Q: The target is a DUF3806 domain-containing protein from Corynebacterium: MLSMDIQQLDAETTAWKDSLLRAAQEAGFHFEPPKLFEDFETMVEQYKQAAASDPDIDVTDIQQMWGIVVGEYLREKMGMEWVVITDDYGTDLAILATAPNGDHVYSCPIIVVGKRFSPDYEPGQLEFFCNQFMVTSLAQLQ

The starting binder is a nanobody, numbered sequentially along its chain: DVQLVESGGGLVQPGGSLRLSCAASESITNGDVMAWYRQGPGEQRELVAVIDGAFYTKYADSVKGRFTISRDNAKNMVYLLMSNLRPEDTAVYYCNRAGSDPWGQGTQVTVSS

Backbone model:
């Protein structure tokens, strides 16, 4: 059994997350399908082109921004909250809800986005993940 | 907040090119989402181009393929290369760090019809 520690965001982490959300909103990021996923596909294609010339290209800032954007979409759609989760694998920003039986349903959207920085990424993978997460989460939260 | 000064505007004929520059008063990094906006006569300010991180750029449909945003973080500069300019590109152009409140005075681009 994995042990898991769930903490509310502290003031510094909240300010950081909110600054990314404001920047995304003012820079015209779309937080809802279909444009959310269309723009993500465009970004990944740009990643593939850049990575072909520079395999060590830094994705950190883009991963964080898109993780916050995708996470906020899922949080609002599913009525979840932002938390910090620490488990045997590490400490990560997550969206989480607690089922009536006390079980936790969560996703770490910065990690989810990070897994898509790959030459093997196929169009639609992120949207499929998000749709499956929402279906599975609804079943568990009943 | 960062102070931003736009320059490089001017009068240009249709089909011409201009490069706008934006000088920041403090360090900018790949973590700063930088953008160009424009406001035409009697219009609301609209987003033109975005640069995020090391490689991601985004453009308004009206300028895609004609405009290029870039930055040089070592010089604290953001650029907008505008080519194949059209009369409807006439506007005051503003550079900003997205999410920041203070706006510069902008730089006027006028494309004669």
């Amino acid at each position: 059994m994995l042990s898991m520690d769930i903490q509310q965001l502290d003031a510094e982490t909240t300010a950081w997350k909110d600054s990314l959300l404001r920047a995304a909103q003012e820079a015209g990021f779309h937080f809802e399908p279909p444009k959310l996923f269309e723009d993500f596909e465009t970004m990944v294609e740009q990643y593939k082109q850049a990575a072909a010339s520079d395999p060590d290209i830094d994705v950190t800032d883009i991963q964080q921004m898109w993780g916050i954007v995708v996470g906020e979409y899922l949080r609002e759609k599913m009525g979840m909250e932002w938390v910090v989760i620490t488990d045997d694998y590490g400490t990560d920003l997550a969206i989480l809800a607690t089922a009536p039986n006390g079980d936790h349903v969560y996703s770490c959207p910065i990690i989810v986005v990070g897994k898509r920085f790959s030459p093997d990424y196929e169009p639609g993978q992120l949207e499929f993940f998000c749709n499956q997460f929402m279906v599975t989460s609804l079943a568990q939260l009943q | 907040d960062v102070q931003l000064v736009e320059s490089g505007g001017g009068l240009v004929q249709p089909g011409g090119s201009l490069r706008l520059s934006c000088a920041a008063s403090e360090s900018i990094t790949n973590g700063d989402v930088m953008a160009w906006y424009r406001q035409g006569p009697g219009e609301q300010r609209e987003l033109v181009a975005v640069i995020d991180g090391a490689f991601y750029t985004k453009y308004a449909d009206s300028v895609k393929g004609r405009f290029t945003i870039s930055r040089d973080n070592a010089k604290n500069m953001v650029y907008l290369l505008m080519s194949n300019l059209r009369p409807e590109d006439t506007a005051v152009y503003y550079c900003n760090r997205a999410g920041s409140d203070p706006w510069g005075q902008g730089t006027q681009v006028t494309v004669s019809s």

A: Every structure and effect on binding described here comes from computation, not experiment.

Q: The binder's Phe55, in CDR2, lies against the target's Met43, Gln46, Tyr47, Ala50, Ile57 and Ile62, while the backbone of Gly99, in CDR3, hydrogen-bonds to target Glu26. Does F55R with G99N enhance binding?

A: No, predicted binding falls sharply, and the mutant has no reliable placement. A charged arginine probably suits that largely nonpolar patch poorly, though either substitution could be responsible.

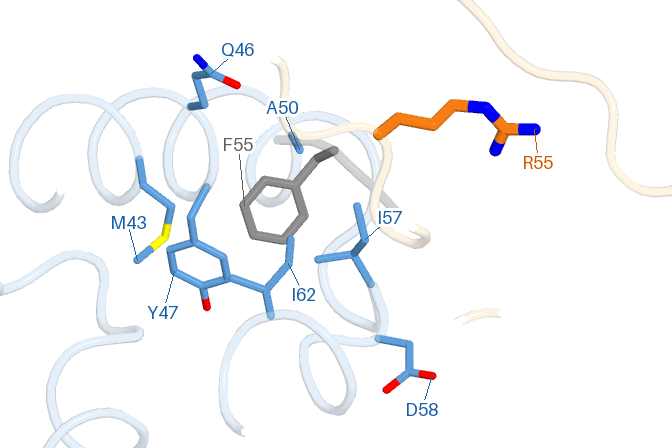
F55R overlaid on the earlier pose near target Met43, Tyr47 and Ile62, with the old side chain gray, the new one orange and target residues blue. Throughout, dashed lines are the polar contacts of just the one model drawn; the text follows the consensus of the predictions, so the two can differ.

Q: Binder Ala98 rests on target Ala23, while Gly31 in CDR1 and Ser100 graze target Asp61 and Glu26, respectively. Is combining G31Y, A98G, G99T and S100G bad news?

A: Yes, very bad news for predicted binding. With the pose uncertain, the cause is unclear, although Gly98 lacks the methyl group that met the target's helix.

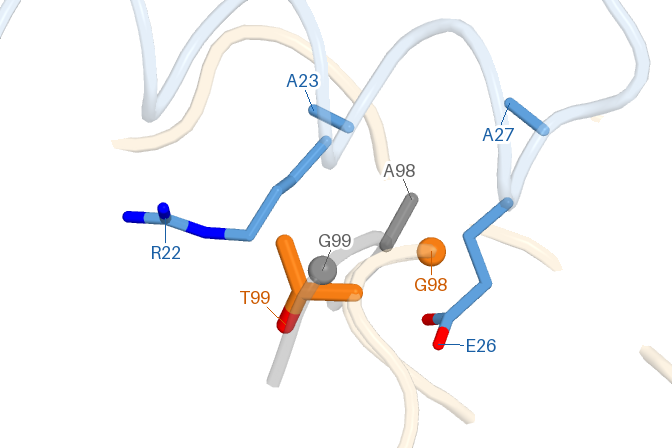
G99T and A98G overlaid on the earlier pose near target Ala23 and Glu26.

Q: Would G31S and G99R, replacing the glycines beside target Asp61 and Glu26, disrupt binding?

A: Yes, severely, in the model. Binder Ser31 still only brushes Asp61, and Arg99 keeps the backbone bond to Glu26. Binder Lys58 trades its hydrogen bond to target Ala27 for a salt bridge with Asp39. These contacts don't explain so large a drop.

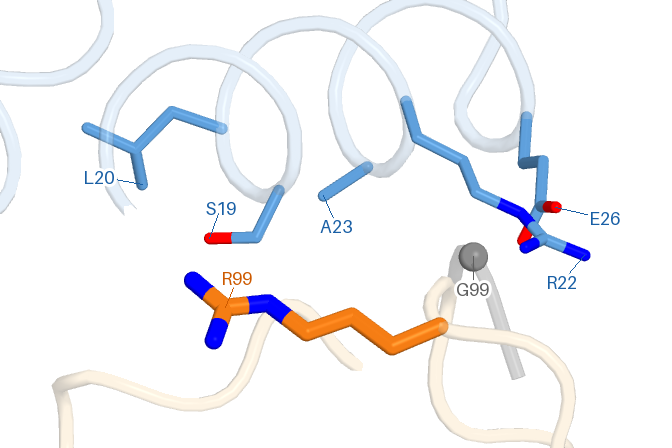
G99R beside target Arg22, Ala23 and Glu26.

Q: Binder Asn30 skims target Asp61, and Ala54 sits against target Ile57. Does N30K with A54N gain or lose affinity?

A: It loses much of its predicted affinity and finds no dependable pose. Polar asparagine may be a poor neighbour for the target's isoleucine, but its effect is not isolated.

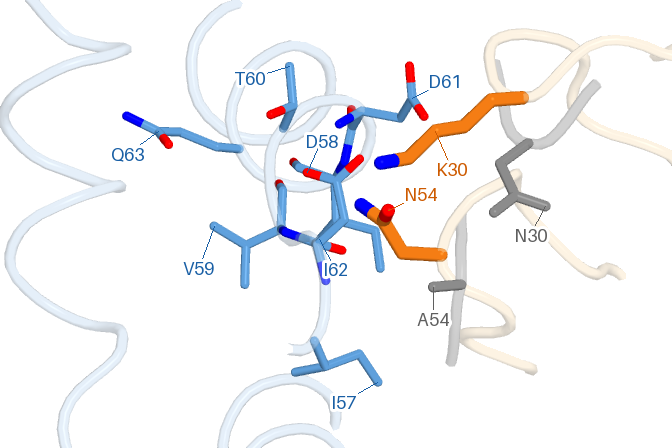
A54N and N30K overlaid on the earlier pose near target Ile57 and Asp61.

Q: Binder Phe55 covers the patch around target Tyr47, and Thr57 hydrogen-bonds through its backbone to target Gln46. Do F55L and T57N make a weaker or stronger partner?

A: Far weaker, the prediction suggests, with no trustworthy pose. Leucine is nonpolar but may not match the fit of the flat ring; Asn57 could also contribute.

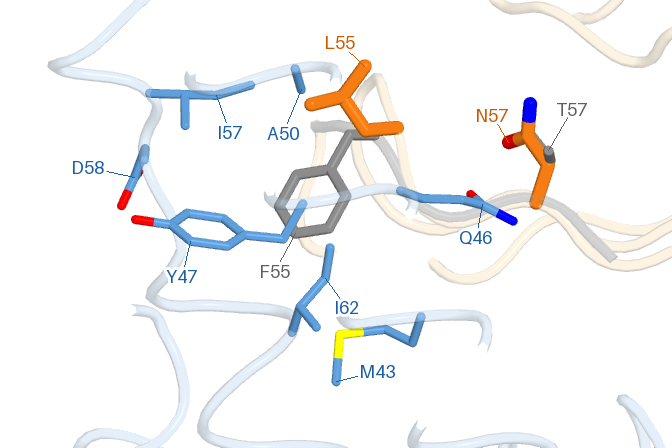
F55L and T57N overlaid on the earlier pose near target Gln46, Tyr47 and Ile62.

Q: Binder Ala98 and Gly99 meet target Ala23 and Glu26. Does A98D with G99E enhance binding?

A: No, computed binding is greatly reduced and the placement is uncertain. Two new acidic side chains may be repelled by Glu26, or simply crowd its helix.

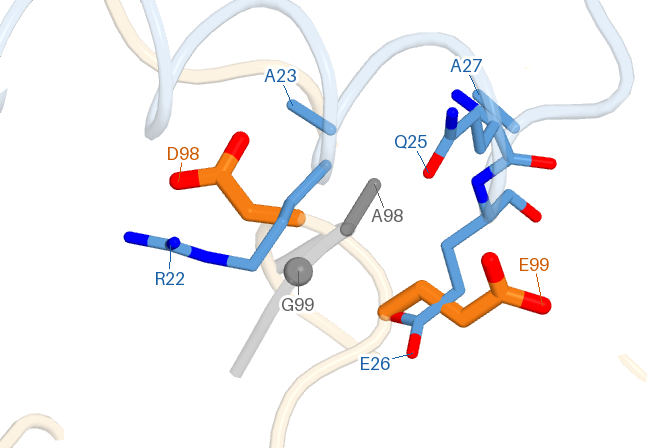
A98D and G99E overlaid on the earlier pose near target Ala23 and Glu26.

Q: Binder Thr57 and Gly99 use their backbones to reach target Gln46 and Glu26. Is T57N with G99L bad news?

A: Yes, predicted binding is much worse, and no convincing pose emerges. Position 99 may have little room for a side chain, although Asn57 is again a suspect.

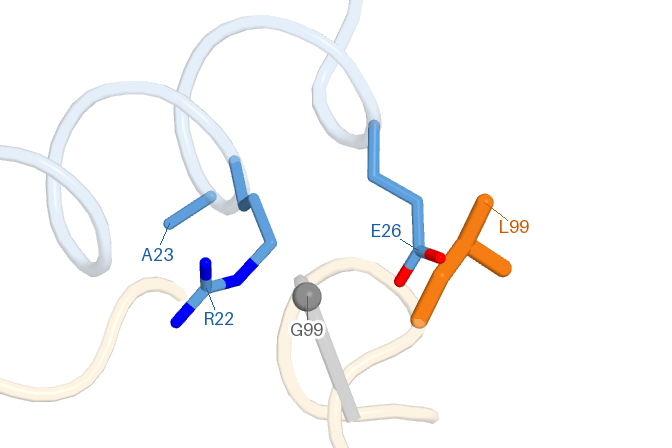
G99L overlaid on the earlier pose near target Arg22, Ala23 and Glu26.

Q: Would A54I and T57Y, at the binder's contacts with target Ile57 and Gln46, disrupt binding?

A: Yes, the model shows heavy disruption and cannot settle on a pose. Both side chains grow, which might unseat the CDR2 loop.

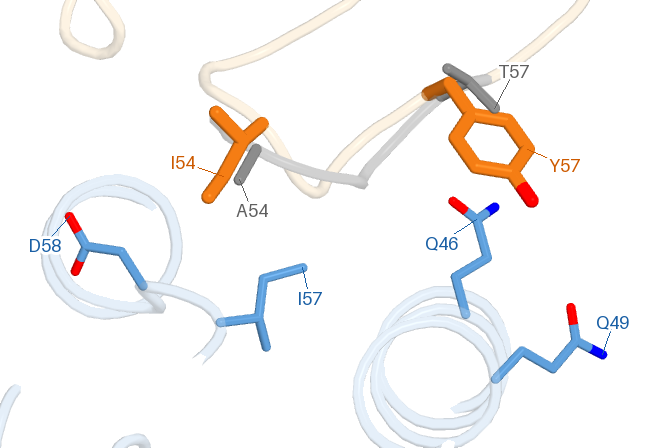
A54I and T57Y overlaid on the earlier pose near target Gln46 and Ile57.

Q: Binder Asn30 lies just within reach of target Asp61, and Phe55 fills the patch around target Tyr47. Does N30D with F55Y gain or lose affinity?

A: It loses a great deal of predicted affinity, and its pose is doubtful. The added hydroxyl may not fit the patch, or Asp30 may repel Asp61.

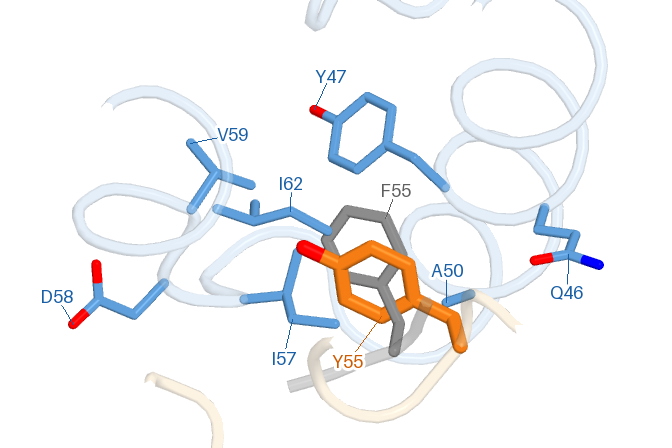
F55Y among target Tyr47, Ala50, Ile57 and Ile62.

Q: Binder Gly31 grazes target Asp61, and Lys58 hydrogen-bonds to the backbone of target Ala27 and Gly28. Do G31N and K58T make a weaker or stronger partner?

A: Much weaker, as modelled. Binder Asn31 now presses against Asp61 and forms a backbone hydrogen bond with it, but Thr58 makes no lasting contact. Target Ile62 meets binder Asp52 instead of Tyr56. Losing lysine's reach probably outweighs the gain.

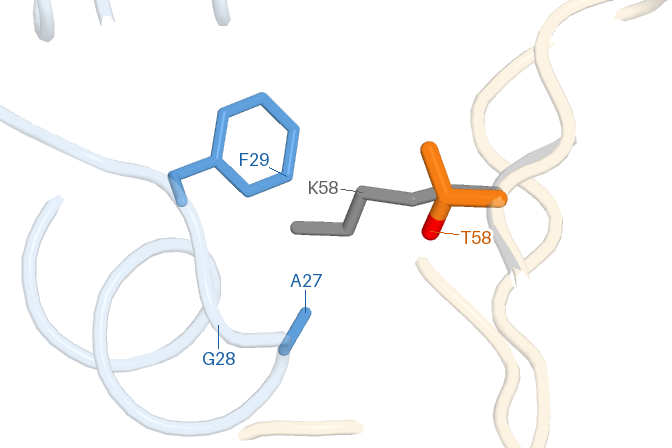
K58T beside target Ala27, Gly28 and Phe29.

Q: The starting sequence remains the best design so far. Its Asp52, in CDR2, only brushes target Phe29, Ile62 and Met65, and its Thr57 backbone bonds to target Gln46. Does D52I with T57S enhance binding?

A: Yes, predicted binding improves, and both substitutions carry forward. Binder Ile52 nestles against Phe29 and Met65, Val33 also reaches Met65, and Ser57 keeps the backbone bond. Binder Lys58 exchanges its bonds to the target backbone for contact with Phe29 and a salt bridge with Asp39, while Tyr56 leaves Gln46. Replacing a charge beside nonpolar residues plausibly helps, though the pair changes together.

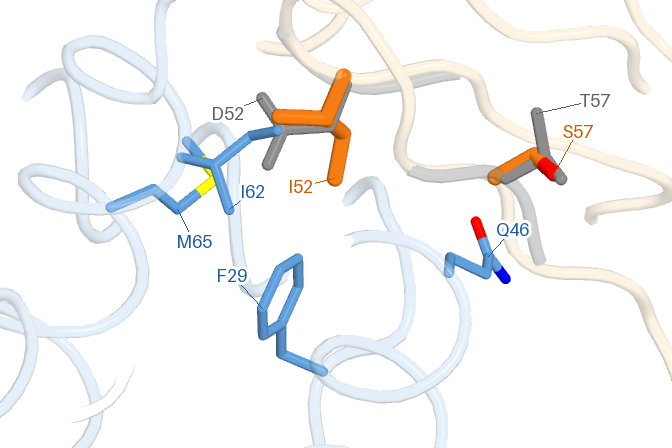
D52I and T57S with target Phe29, Gln46 and Met65.

Q: Now the backbone of binder Ser57 bonds to target Gln46, and that of Gly99 to target Arg22 and Glu26. Is S57F with G99M bad news?

A: Yes, predicted binding is worse, so neither is kept. Binder Phe57 retains its bond, but Met99 hardly reaches Glu26, and the framework's Tyr37 loses its hydrogen bond to Glu26's backbone. The methionine may push this part of the binder off the helix.

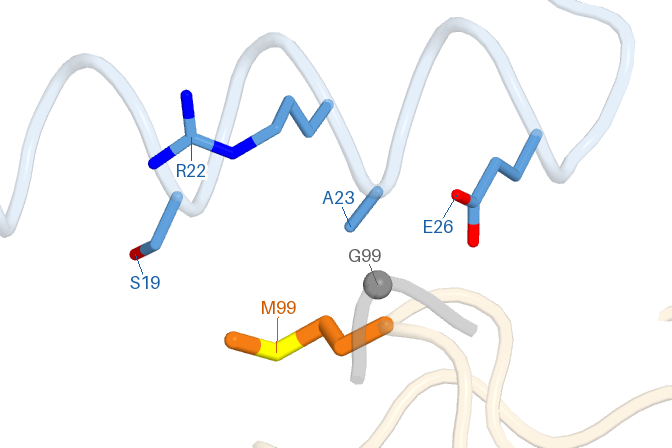
G99M beside target Arg22, Ala23 and Glu26.

Q: Binder Gly31 and Ser100 skim target Asp61 and Glu26, Ser57 bonds to target Gln46, and Asp101 has no persistent contact. Would G31S, S57T, S100G and D101N together disrupt binding?

A: No, they enhance predicted binding, and all join the best design so far. Binder Ser31 hydrogen-bonds to Asp61, Gly100 gains a backbone bond to Glu26, and Thr57 keeps the one to Gln46. Asn101 stays out of contact, and Phe55 slips off target Met43. Glycine's flexibility may let CDR3 approach more closely, but no substitution earns sole credit. Ser31's presence here makes Arg99 the likelier culprit in their earlier pairing.

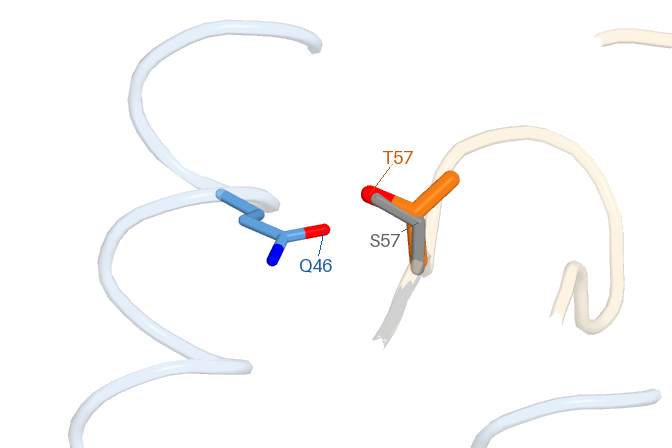
S57T beside target Gln46.

Q: Binder Val50 touches target Ala27, and Ile52 touches target Phe29 and Met65. Does V50M with I52L gain or lose affinity?

A: It gains predicted affinity, and both are kept. Binder Met50 spans Ala27 and Phe29, while Leu52 meets Ile62 and Met65, so together they seem to cover this nonpolar surface better. Binder Lys58 leaves Phe29 and regains its bond to target Gly28, and Ser31 loses its bond to Asp61.

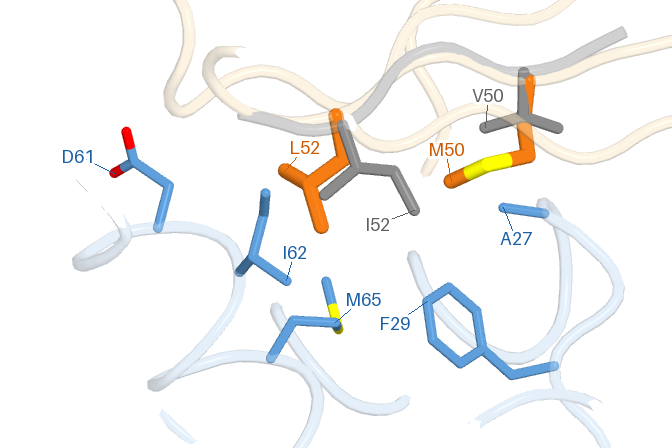
I52L and V50M with target Ala27, Phe29, Ile62 and Met65.

Q: Binder Gly53 grazes target Asp61 and Ile62, and Tyr56 lies against target Phe29, Met43, Ile62 and Trp66. Do G53S and Y56L make a weaker or stronger partner?

A: Far weaker, by prediction, with no credible pose, so both are dropped. Leucine may underfill the ring's site, or the loop may need glycine's flexibility.

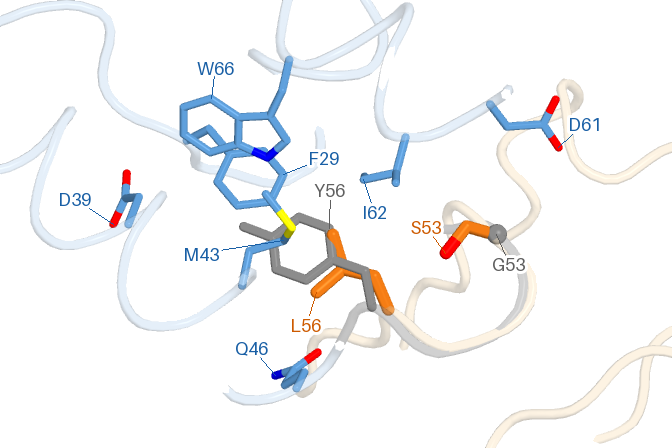
Y56L and G53S overlaid on the earlier pose near target Phe29, Ile62 and Trp66.

Q: Which design is best overall?

A: The one with G31S, V50M, D52L, S100G and D101N relative to the start. It has a confidently modelled interface and far better predicted binding: DVQLVESGGGLVQPGGSLRLSCAASESITNSDVMAWYRQGPGEQRELVAMILGAFYTKYADSVKGRFTISRDNAKNMVYLLMSNLRPEDTAVYYCNRAGGNPWGQGTQVTVSS

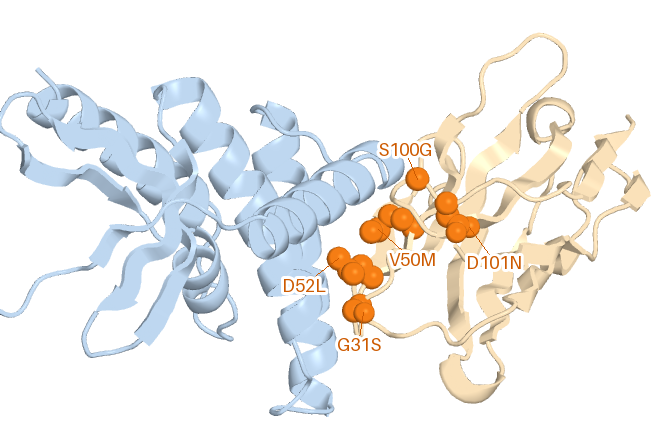
The final complex, with the target pale blue, the binder pale orange and side chains that differ from the start as orange spheres.

Q: What does this target want from a binder?

A: The predictions favor a nonpolar CDR2 face. The binder's Phe55 and Tyr56 rings cover the target surface around Met43, Tyr47, Ile62 and Trp66, while aliphatic side chains at binder positions 50 and 52 meet target Phe29 and Met65. Binder Ala54 rests on target Ile57, and framework Leu47 on target Ala27.

Around this core, the predictions favor threonine or serine at binder position 57, bonding through its backbone to target Gln46, and lysine at 58, reaching target Gly28 and Asp39. Against the helix bearing target Ala23 and Glu26, they favor the binder's small Ala98, Gly99 and Gly100, supported by Tyr37.

They argue against replacing either ring, shortening Lys58, enlarging positions 53, 54 or 99, or putting acids near target Glu26. Because every mutant combines substitutions, each single-position preference remains an inference.